The binder, a nanobody of 119 residues, covers a surface of a Dabb family protein from Subtercola lobariae made up of a helical stretch, a neighbouring strand and nearby loops. Structures and binding outcomes alike are predictions from modelled complexes, not measurements.

Target sequence: MIQHTIVFSFTDRQAEEQDAFIAEIRSICLDSGLATDFVSTRHIAAPTDEYARVFVSSAMVRMTCESLKTLEQLAVSAPLLGFQHREQDRKPYGVVWINHAPLA

Starting binder sequence: QVQLVESGGGLVQAGGSLRLSCAASGSNINIIVMGWYRQAPGKQRELVAAISYGGVTEYADSVKGRFTISRDNAKNTVYLQMNSLKPGDTAVYYCNLFANEGFALGEYWGQGTQVTVSS

This is the structural model for those sequences.
Amino acid sequence: MIQHTIVFSFTDRQAEEQDAFIAEIRSICLDSGLATDFVSTRHIAAPTDEYARVFVSSAMVRMTCESLKTLEQLAVSAPLLGFQHREQDRKPYGVVWINHAPLA
Amino acid sequence: QVQLVESGGGLVQAGGSLRLSCAASGSNINIIVMGWYRQAPGKQRELVAAISYGGVTEYADSVKGRFTISRDNAKNTVYLQMNSLKPGDTAVYYCNLFANEGFALGEYWGQGTQVTVSS
Repeated sequence: MIQHTIVFSFTDRQAEEQDAFIAEIRSICLDSGLATDFVSTRHIAAPTDEYARVFVSSAMVRMTCESLKTLEQLAVSAPLLGFQHREQDRKPYGVVWINHAPLA
Repeated sequence: QVQLVESGGGLVQAGGSLRLSCAASGSNINIIVMGWYRQAPGKQRELVAAISYGGVTEYADSVKGRFTISRDNAKNTVYLQMNSLKPGDTAVYYCNLFANEGFALGEYWGQGTQVTVSS
């Protein structure tokens, strides 16, 4: 079992648009049957955000896959690729991720 | 910046084969997914095949069993072997990749290469 944690940076999306983005990617990942335990949360704004040397991220999601191979199967799936193409074309967004052992 | 150079398109008779290649160049690119898309006149661009860094593949139903995607990670190159070509495969074929550019997911497209399958 591995977990995949993604941090998104939305520079041109209102809260409702961010929620819609997260809800759709959640549905894609869970409906694939390749990922489970999808959770998400929002950045909590703080005054020190103005000191960030890179971007302050907007949201985090995390999901669980049986293996790295299963995660790669999700990554090449037509629904997820289509979603990524559409959303990058509509309003480009940032993403970083980590693959890690399950958290306690 | 990433640049994509496609090759291998052309005219072929139905039942024939073609091999497309796409080489990605650029500094400090971490390519996650590479793939081939196609667009026929008057139609939307559609996924043909995609391959992950680890070699996991996905194919459109219309090409399964006939087309094979592969990649050479050392050369940042993706290939599409197209066998048993049909007139319905006629399209402009585009190479595509997603790359990790630090805190951004970069999407890059090739210029496209024409594949024409005559009856």

Numbering runs sequentially along each chain, not by an antibody scheme. At the start, the binder's CDR2 lies against target Glu72, Gln73 and Val76, while CDR3 reaches from helical His85 to the strand bearing Val95 and Trp97. Every substitution is in the binder, and each variant is compared with the parent, the best design so far.

The first variant combines valine 56 to threonine with glycine 102 to isoleucine. Val56 rests against target Glu72 and Gln73, and Gly102 grazes Val95 and Val96. Computed binding goes down sharply, and the model cannot place the binder reliably. Isoleucine may crowd the strand or restrict CDR3, but the two effects cannot be separated.

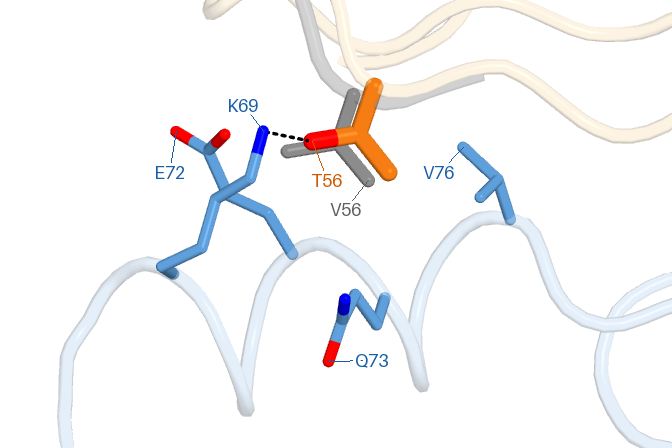
Valine 56 to threonine beside target Lys69, Glu72, Gln73 and Val76, with the old side chain gray, the new one orange and target residues blue. These views use one predicted model apiece and draw its polar contacts as dashes; only those that persist from model to model count as bonds in the text.

Isoleucine 51 to valine shortens a CDR2 residue that only brushes target Val76. Predicted binding is essentially unchanged. Valine keeps the same faint contact, so the extra carbon seems to contribute little.

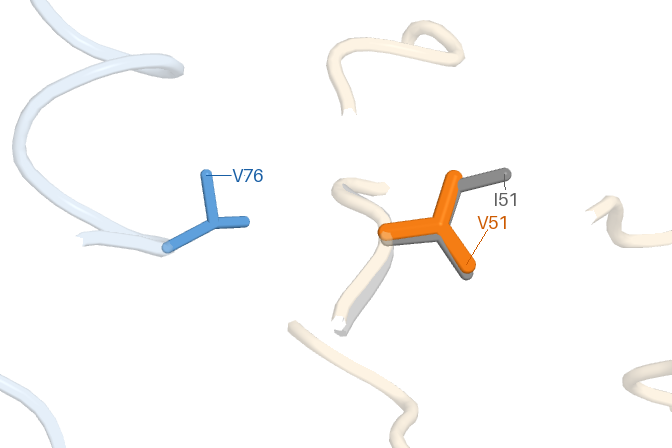
Isoleucine 51 to valine, with target Val76.

In CDR3, asparagine 100 to leucine replaces a polar side chain lying against target Trp97. The substitution is predicted to strengthen binding, and this variant becomes the parent. Leucine meets the same tryptophan, and its hydrocarbon probably suits the indole ring better than an amide that is costly to remove from water.

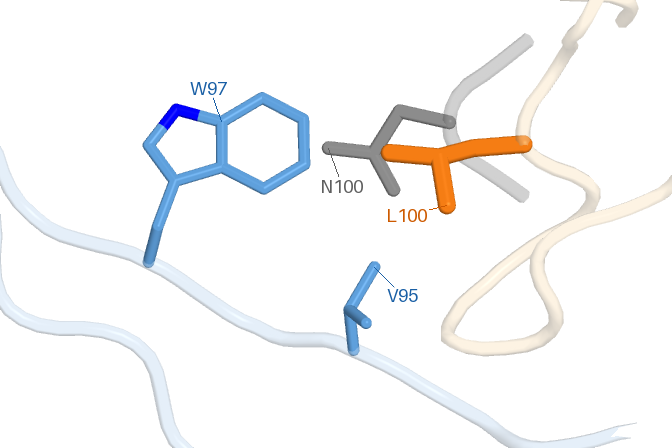
Asparagine 100 to leucine, with target Val95 and Trp97.

Threonine 57 to glutamine alters a residue at the fringe of target Gln73 and Val76. The modelled interface holds steady, and the parent stays. Glutamine only skims Val76, apparently finding no partner for its longer side chain.

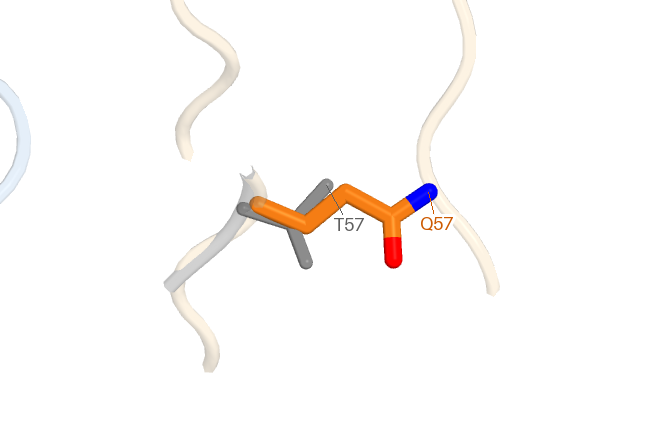
Threonine 57 to glutamine, with no target residue near enough to be drawn.

The next variant pairs glutamate 58 to arginine with phenylalanine 103 to glutamine. Glu58 hydrogen-bonds to target Gln73 and leans on Val76, while Phe103 nestles against Val54, Phe55 and Val96 and forms a backbone hydrogen bond with Val95. Together they are predicted to weaken binding.

Arg58 lies against Val76 and Ser77 without the bond to Gln73, and Gln103 keeps the backbone bond and Val96 but loses Val54 and Phe55. Elsewhere, binder Val33 leaves Val76 and Leu105 gains Gln88. Lost hydrophobic contact is a plausible cause, though arginine may share the blame.

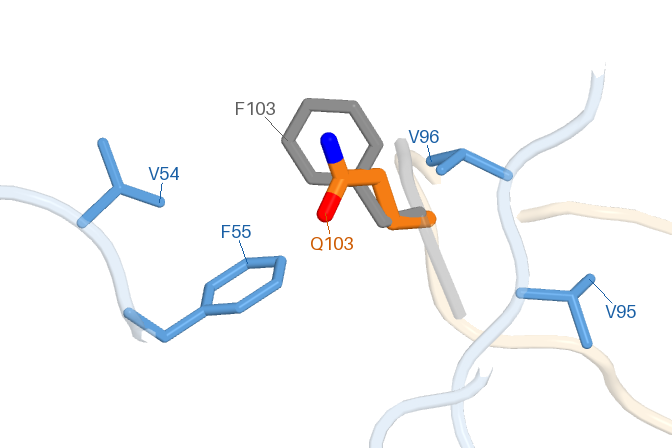
Phenylalanine 103 to glutamine, with target Val54, Phe55, Val95 and Val96.

Phenylalanine 103 to glycine, made alone, removes the ring from that same hydrophobic patch. Computed binding goes down. Glycine retains only a glancing contact with target Val95 and Val96, and the backbone bond disappears. The ring probably both covers nonpolar surface and holds the loop against the strand.

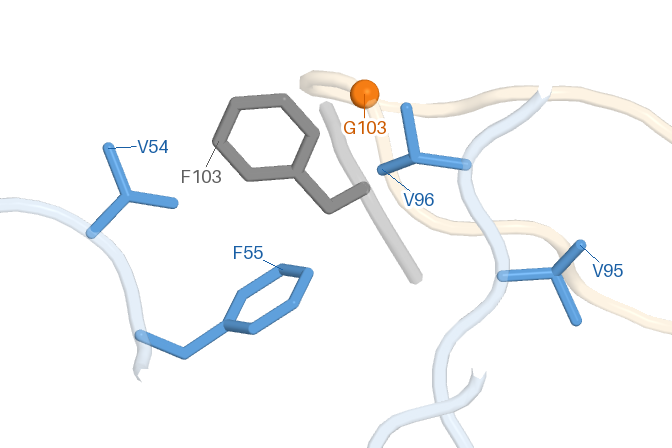
Phenylalanine 103 to glycine, with target Val54, Phe55, Val95 and Val96.

Glycine 54 to proline affects a CDR2 residue whose backbone hydrogen-bonds to target Glu72. This is predicted to diminish binding greatly, and no dependable bound arrangement emerges. Proline has no amide hydrogen to donate and permits few backbone angles, so it likely distorts the turn facing the glutamate.

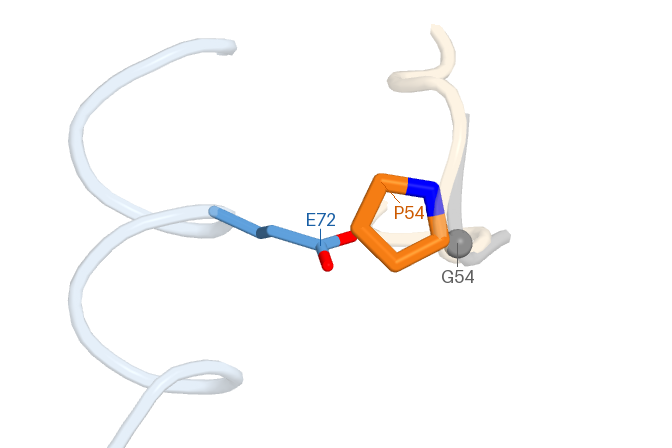
Glycine 54 to proline near target Glu72, with the variant laid onto the earlier design's pose.

Leucine 105 to serine shrinks a side chain that sits against target Tyr93 and Val95, at a position whose backbone bonds to Gln88. The modelled interface deteriorates severely. Serine hydrogen-bonds to Gln88 but gives up the other two residues, and binder Phe98 loses Leu81, Gln84 and His85. A side chain this short may leave the surrounding CDR3 unsupported.

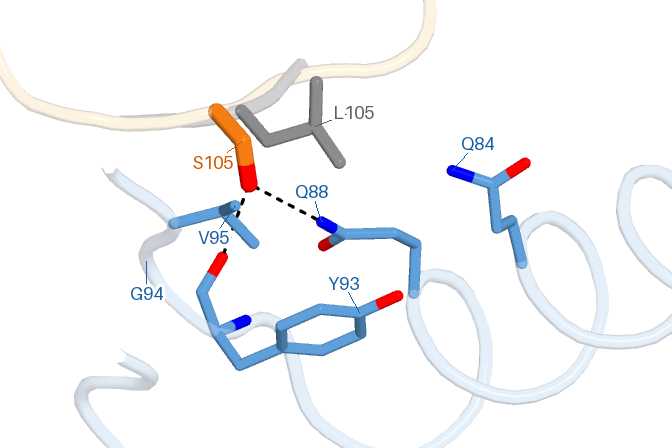
Leucine 105 to serine, with target Gln84, Gln88, Tyr93, Gly94 and Val95.

Glutamate 58 to asparagine comes together with alanine 104 to glutamine. Glu58 contacts target Gln73 and Val76, whereas Ala104 has no persistent partner. The pair is predicted to boost binding, and both pass into the new parent. Asn58 stays against Val76 and hydrogen-bonds to its backbone, while Gln104 lightly meets Pro92, Tyr93 and Gly94. Either change could account for the gain.

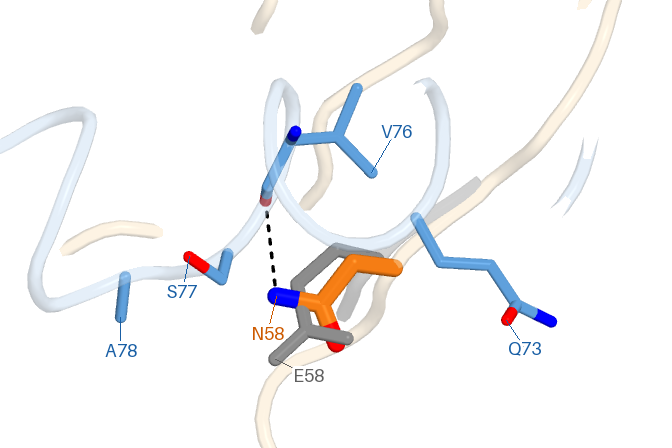
Glutamate 58 to asparagine, with target Gln73, Val76, Ser77 and Ala78.

Isoleucine 51 to valine recurs in this parent, where the isoleucine still just reaches target Val76. Computed binding stays level, and isoleucine is retained. Valine's contact is equally marginal, again suggesting a minor role at the interface.

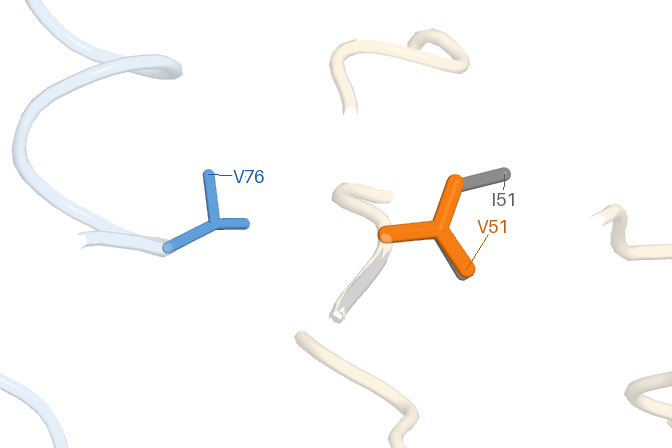
Isoleucine 51 to valine in the updated parent, with target Val76.

Serine 52 to glycine removes a side chain that touches and hydrogen-bonds to target Glu72. There is little change in predicted binding, so the parent stands. Glycine scarcely contacts Glu72 or Val76, and binder Ala50 loses Val76, but the backbones of binder Tyr53, Gly55 and Val56 now bond to Glu72. These bonds may compensate for the missing hydroxyl.

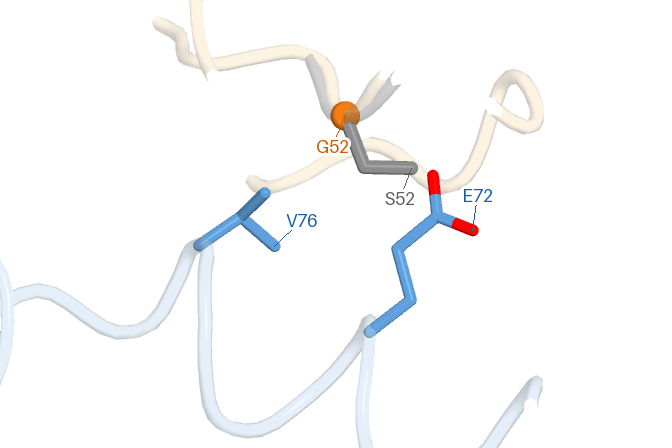
Serine 52 to glycine, with target Glu72 and Val76.

Phenylalanine 98 to tryptophan enlarges a CDR3 ring set against target Leu81, Gln84 and His85. Computed binding goes up, making this variant the parent. Tryptophan trades Leu81 for Gln88, and binder Leu105 settles against Val95, although binder Tyr37 loses its hold on His85 and Gly54 its bond to Glu72. The broader indole, with its polar nitrogen, may better match this partly polar stretch of helix.

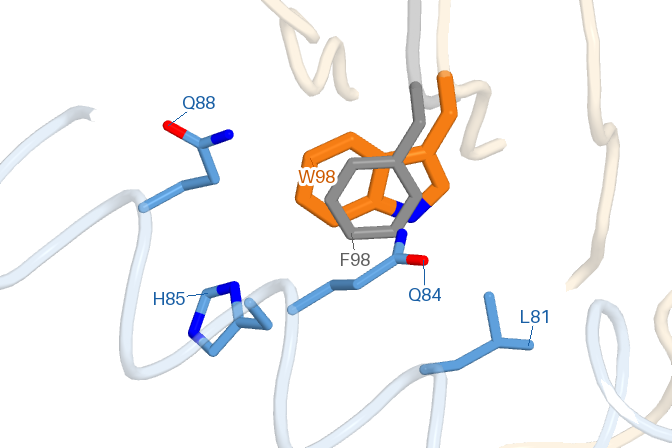
Phenylalanine 98 to tryptophan, with target Leu81, Gln84, His85 and Gln88.

Valine 56 to alanine trims the residue lying along target Glu72 and Gln73. The modelled interface is comparable, and valine stays. Alanine keeps both contacts, while the backbones of binder Gly54 and Thr57 bond to Glu72 and Gln73, respectively. Valine's branches therefore appear dispensable.

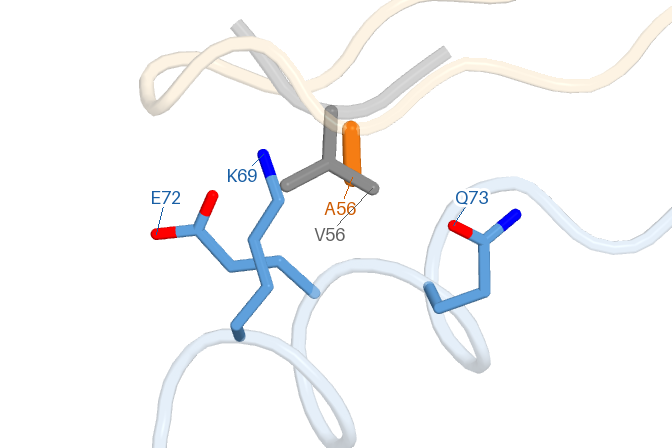
Valine 56 to alanine, with target Lys69, Glu72 and Gln73.

Glutamine 104 to valine is combined with leucine 105 to histidine. Gln104 skirts target Gln88, Pro92, Tyr93 and Gly94, and Leu105 presses against Val95. The variant is predicted to weaken binding.

Val104 grazes only Tyr93 and Gly94, while His105 meets Gln84 and Val95 and bonds to Gln88 through its backbone. Binder Gly54 regains Glu72, and Trp109 touches His85. These contacts do not explain the decline, and neither substitution can be singled out.

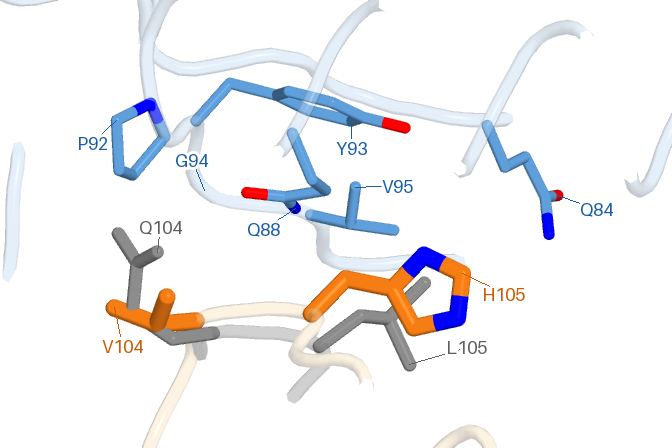
Leucine 105 to histidine and glutamine 104 to valine, with target Gln84, Gln88, Pro92, Tyr93, Gly94 and Val95.

Leucine 105 to arginine puts a long, charged side chain in place of the one contacting target Val95. Predicted binding is about the same, and the parent is kept. Arg105 hydrogen-bonds to Gln88 through both side chain and backbone, lies along Tyr93 and bonds to its backbone. Binder Trp98 shifts from the helix to Trp97, and Tyr37 recovers His85. Arginine's aliphatic stem and polar bonds may offset what is lost.

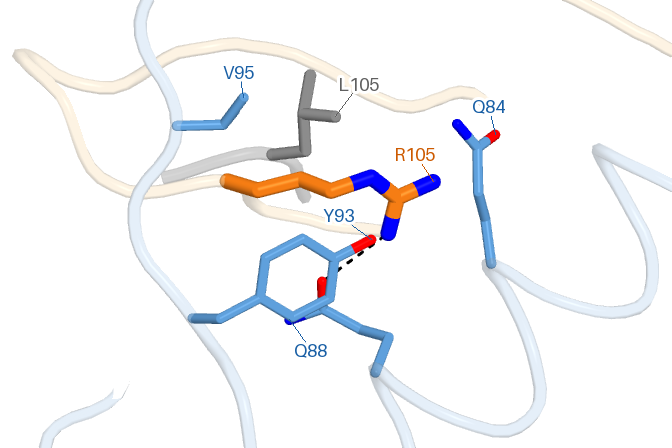
Leucine 105 to arginine, with target Gln84, Gln88, Tyr93 and Val95.

Phenylalanine 103 to tyrosine adds a hydroxyl to the ring beside target Val54, Phe55 and Val96. Computed binding hardly moves, so phenylalanine remains. Tyrosine keeps Phe55 and the backbone bond to Val95, and meets Gly94 instead of Val54 and Val96. Taken with the glycine and glutamine variants, this suggests that an aromatic ring is what matters.

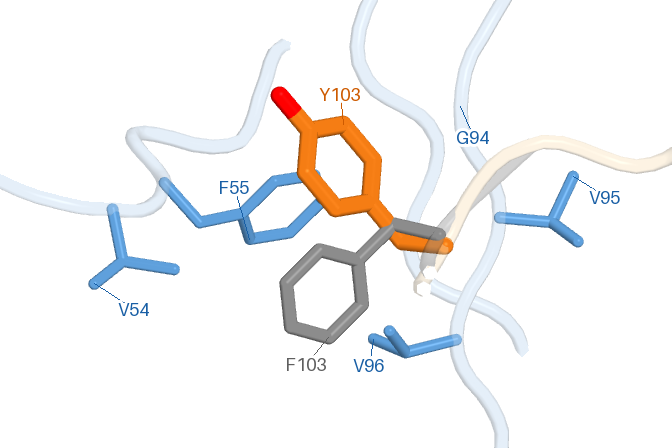
Phenylalanine 103 to tyrosine, with target Val54, Phe55, Gly94, Val95 and Val96.

Asparagine 58 to aspartate replaces the amide that lies against target Val76 and bonds to its backbone. The modelled interface neither improves nor deteriorates appreciably, and asparagine stays. Aspartate keeps the contact without the bond, while the backbone of binder Thr57 bonds to Gln73. The asparagine's hydrogen bond thus seems replaceable.

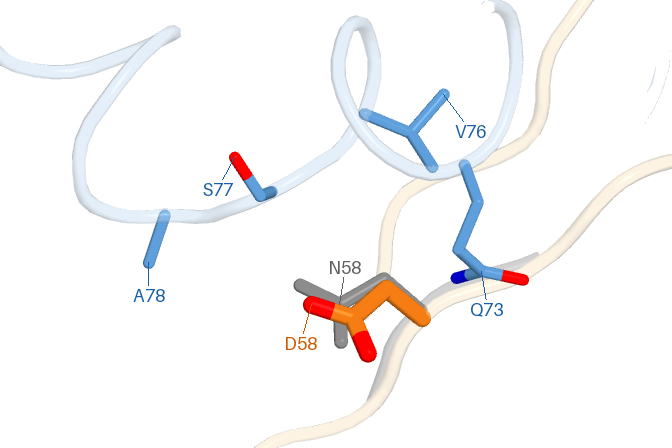
Asparagine 58 to aspartate, with target Gln73, Val76, Ser77 and Ala78.

Leucine 105 to alanine cuts the side chain facing target Val95 back to a methyl. The substitution is predicted to diminish binding. Alanine touches Tyr93 and bonds to its backbone, but Val95 is lost and binder Trp98 leaves His85. New contacts from binder Val33 to Leu81, Gly54 to Glu72 and Trp109 to His85 do not make up for this. As with serine, the side chain is probably too short.

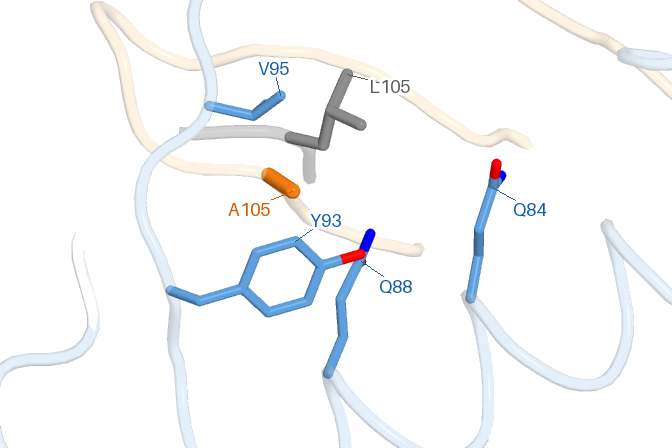
Leucine 105 to alanine, with target Gln84, Gln88, Tyr93 and Val95.

Isoleucine 32 to valine shortens a CDR1 residue that touched target Trp97 at the start but has no lasting contact in this parent. Predicted binding is effectively unaltered, and the parent is retained. Valine also stays clear of the target, which likely explains the indifference.

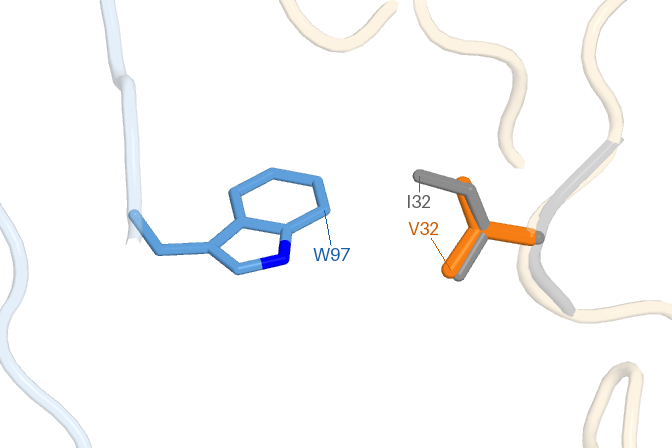
Isoleucine 32 to valine, with target Trp97.

The best design overall carries glutamate 58 to asparagine, phenylalanine 98 to tryptophan, asparagine 100 to leucine and alanine 104 to glutamine. Its computed binding is far stronger than that of the starting design, and its interface is modelled with confidence.

Final binder sequence: QVQLVESGGGLVQAGGSLRLSCAASGSNINIIVMGWYRQAPGKQRELVAAISYGGVTNYADSVKGRFTISRDNAKNTVYLQMNSLKPGDTAVYYCNLWALEGFQLGEYWGQGTQVTVSS

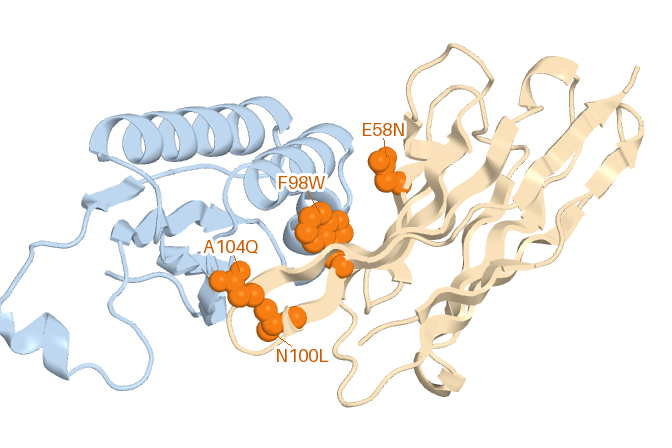
The final complex, with the target pale blue, the binder pale orange and side chains that differ from the start as orange spheres.

For this target, the predictions favor an interface led by large CDR3 side chains. They prefer tryptophan at binder position 98 against target Gln84, His85 and Gln88, leucine at 100 against Trp97, and an aromatic ring at 103 beside Phe55. Position 105 appears to need length, supplied by leucine against Val95 or arginine along Tyr93. Binder Glu107 also hydrogen-bonds to His85, though no variant tests it.

Around target Glu72 and Val76, the predictions favor glycine over proline at binder position 54 and tolerate small residues at 52 and 56. Asparagine or aspartate suits 58, with the gain from asparagine seen only alongside Gln104. The changes tried at 32, 51 and 57 make little difference. Besides proline at 54, the predictions argue against removing the ring at 103, placing serine or alanine at 105, and combining Thr56 with Ile102 or Val104 with His105.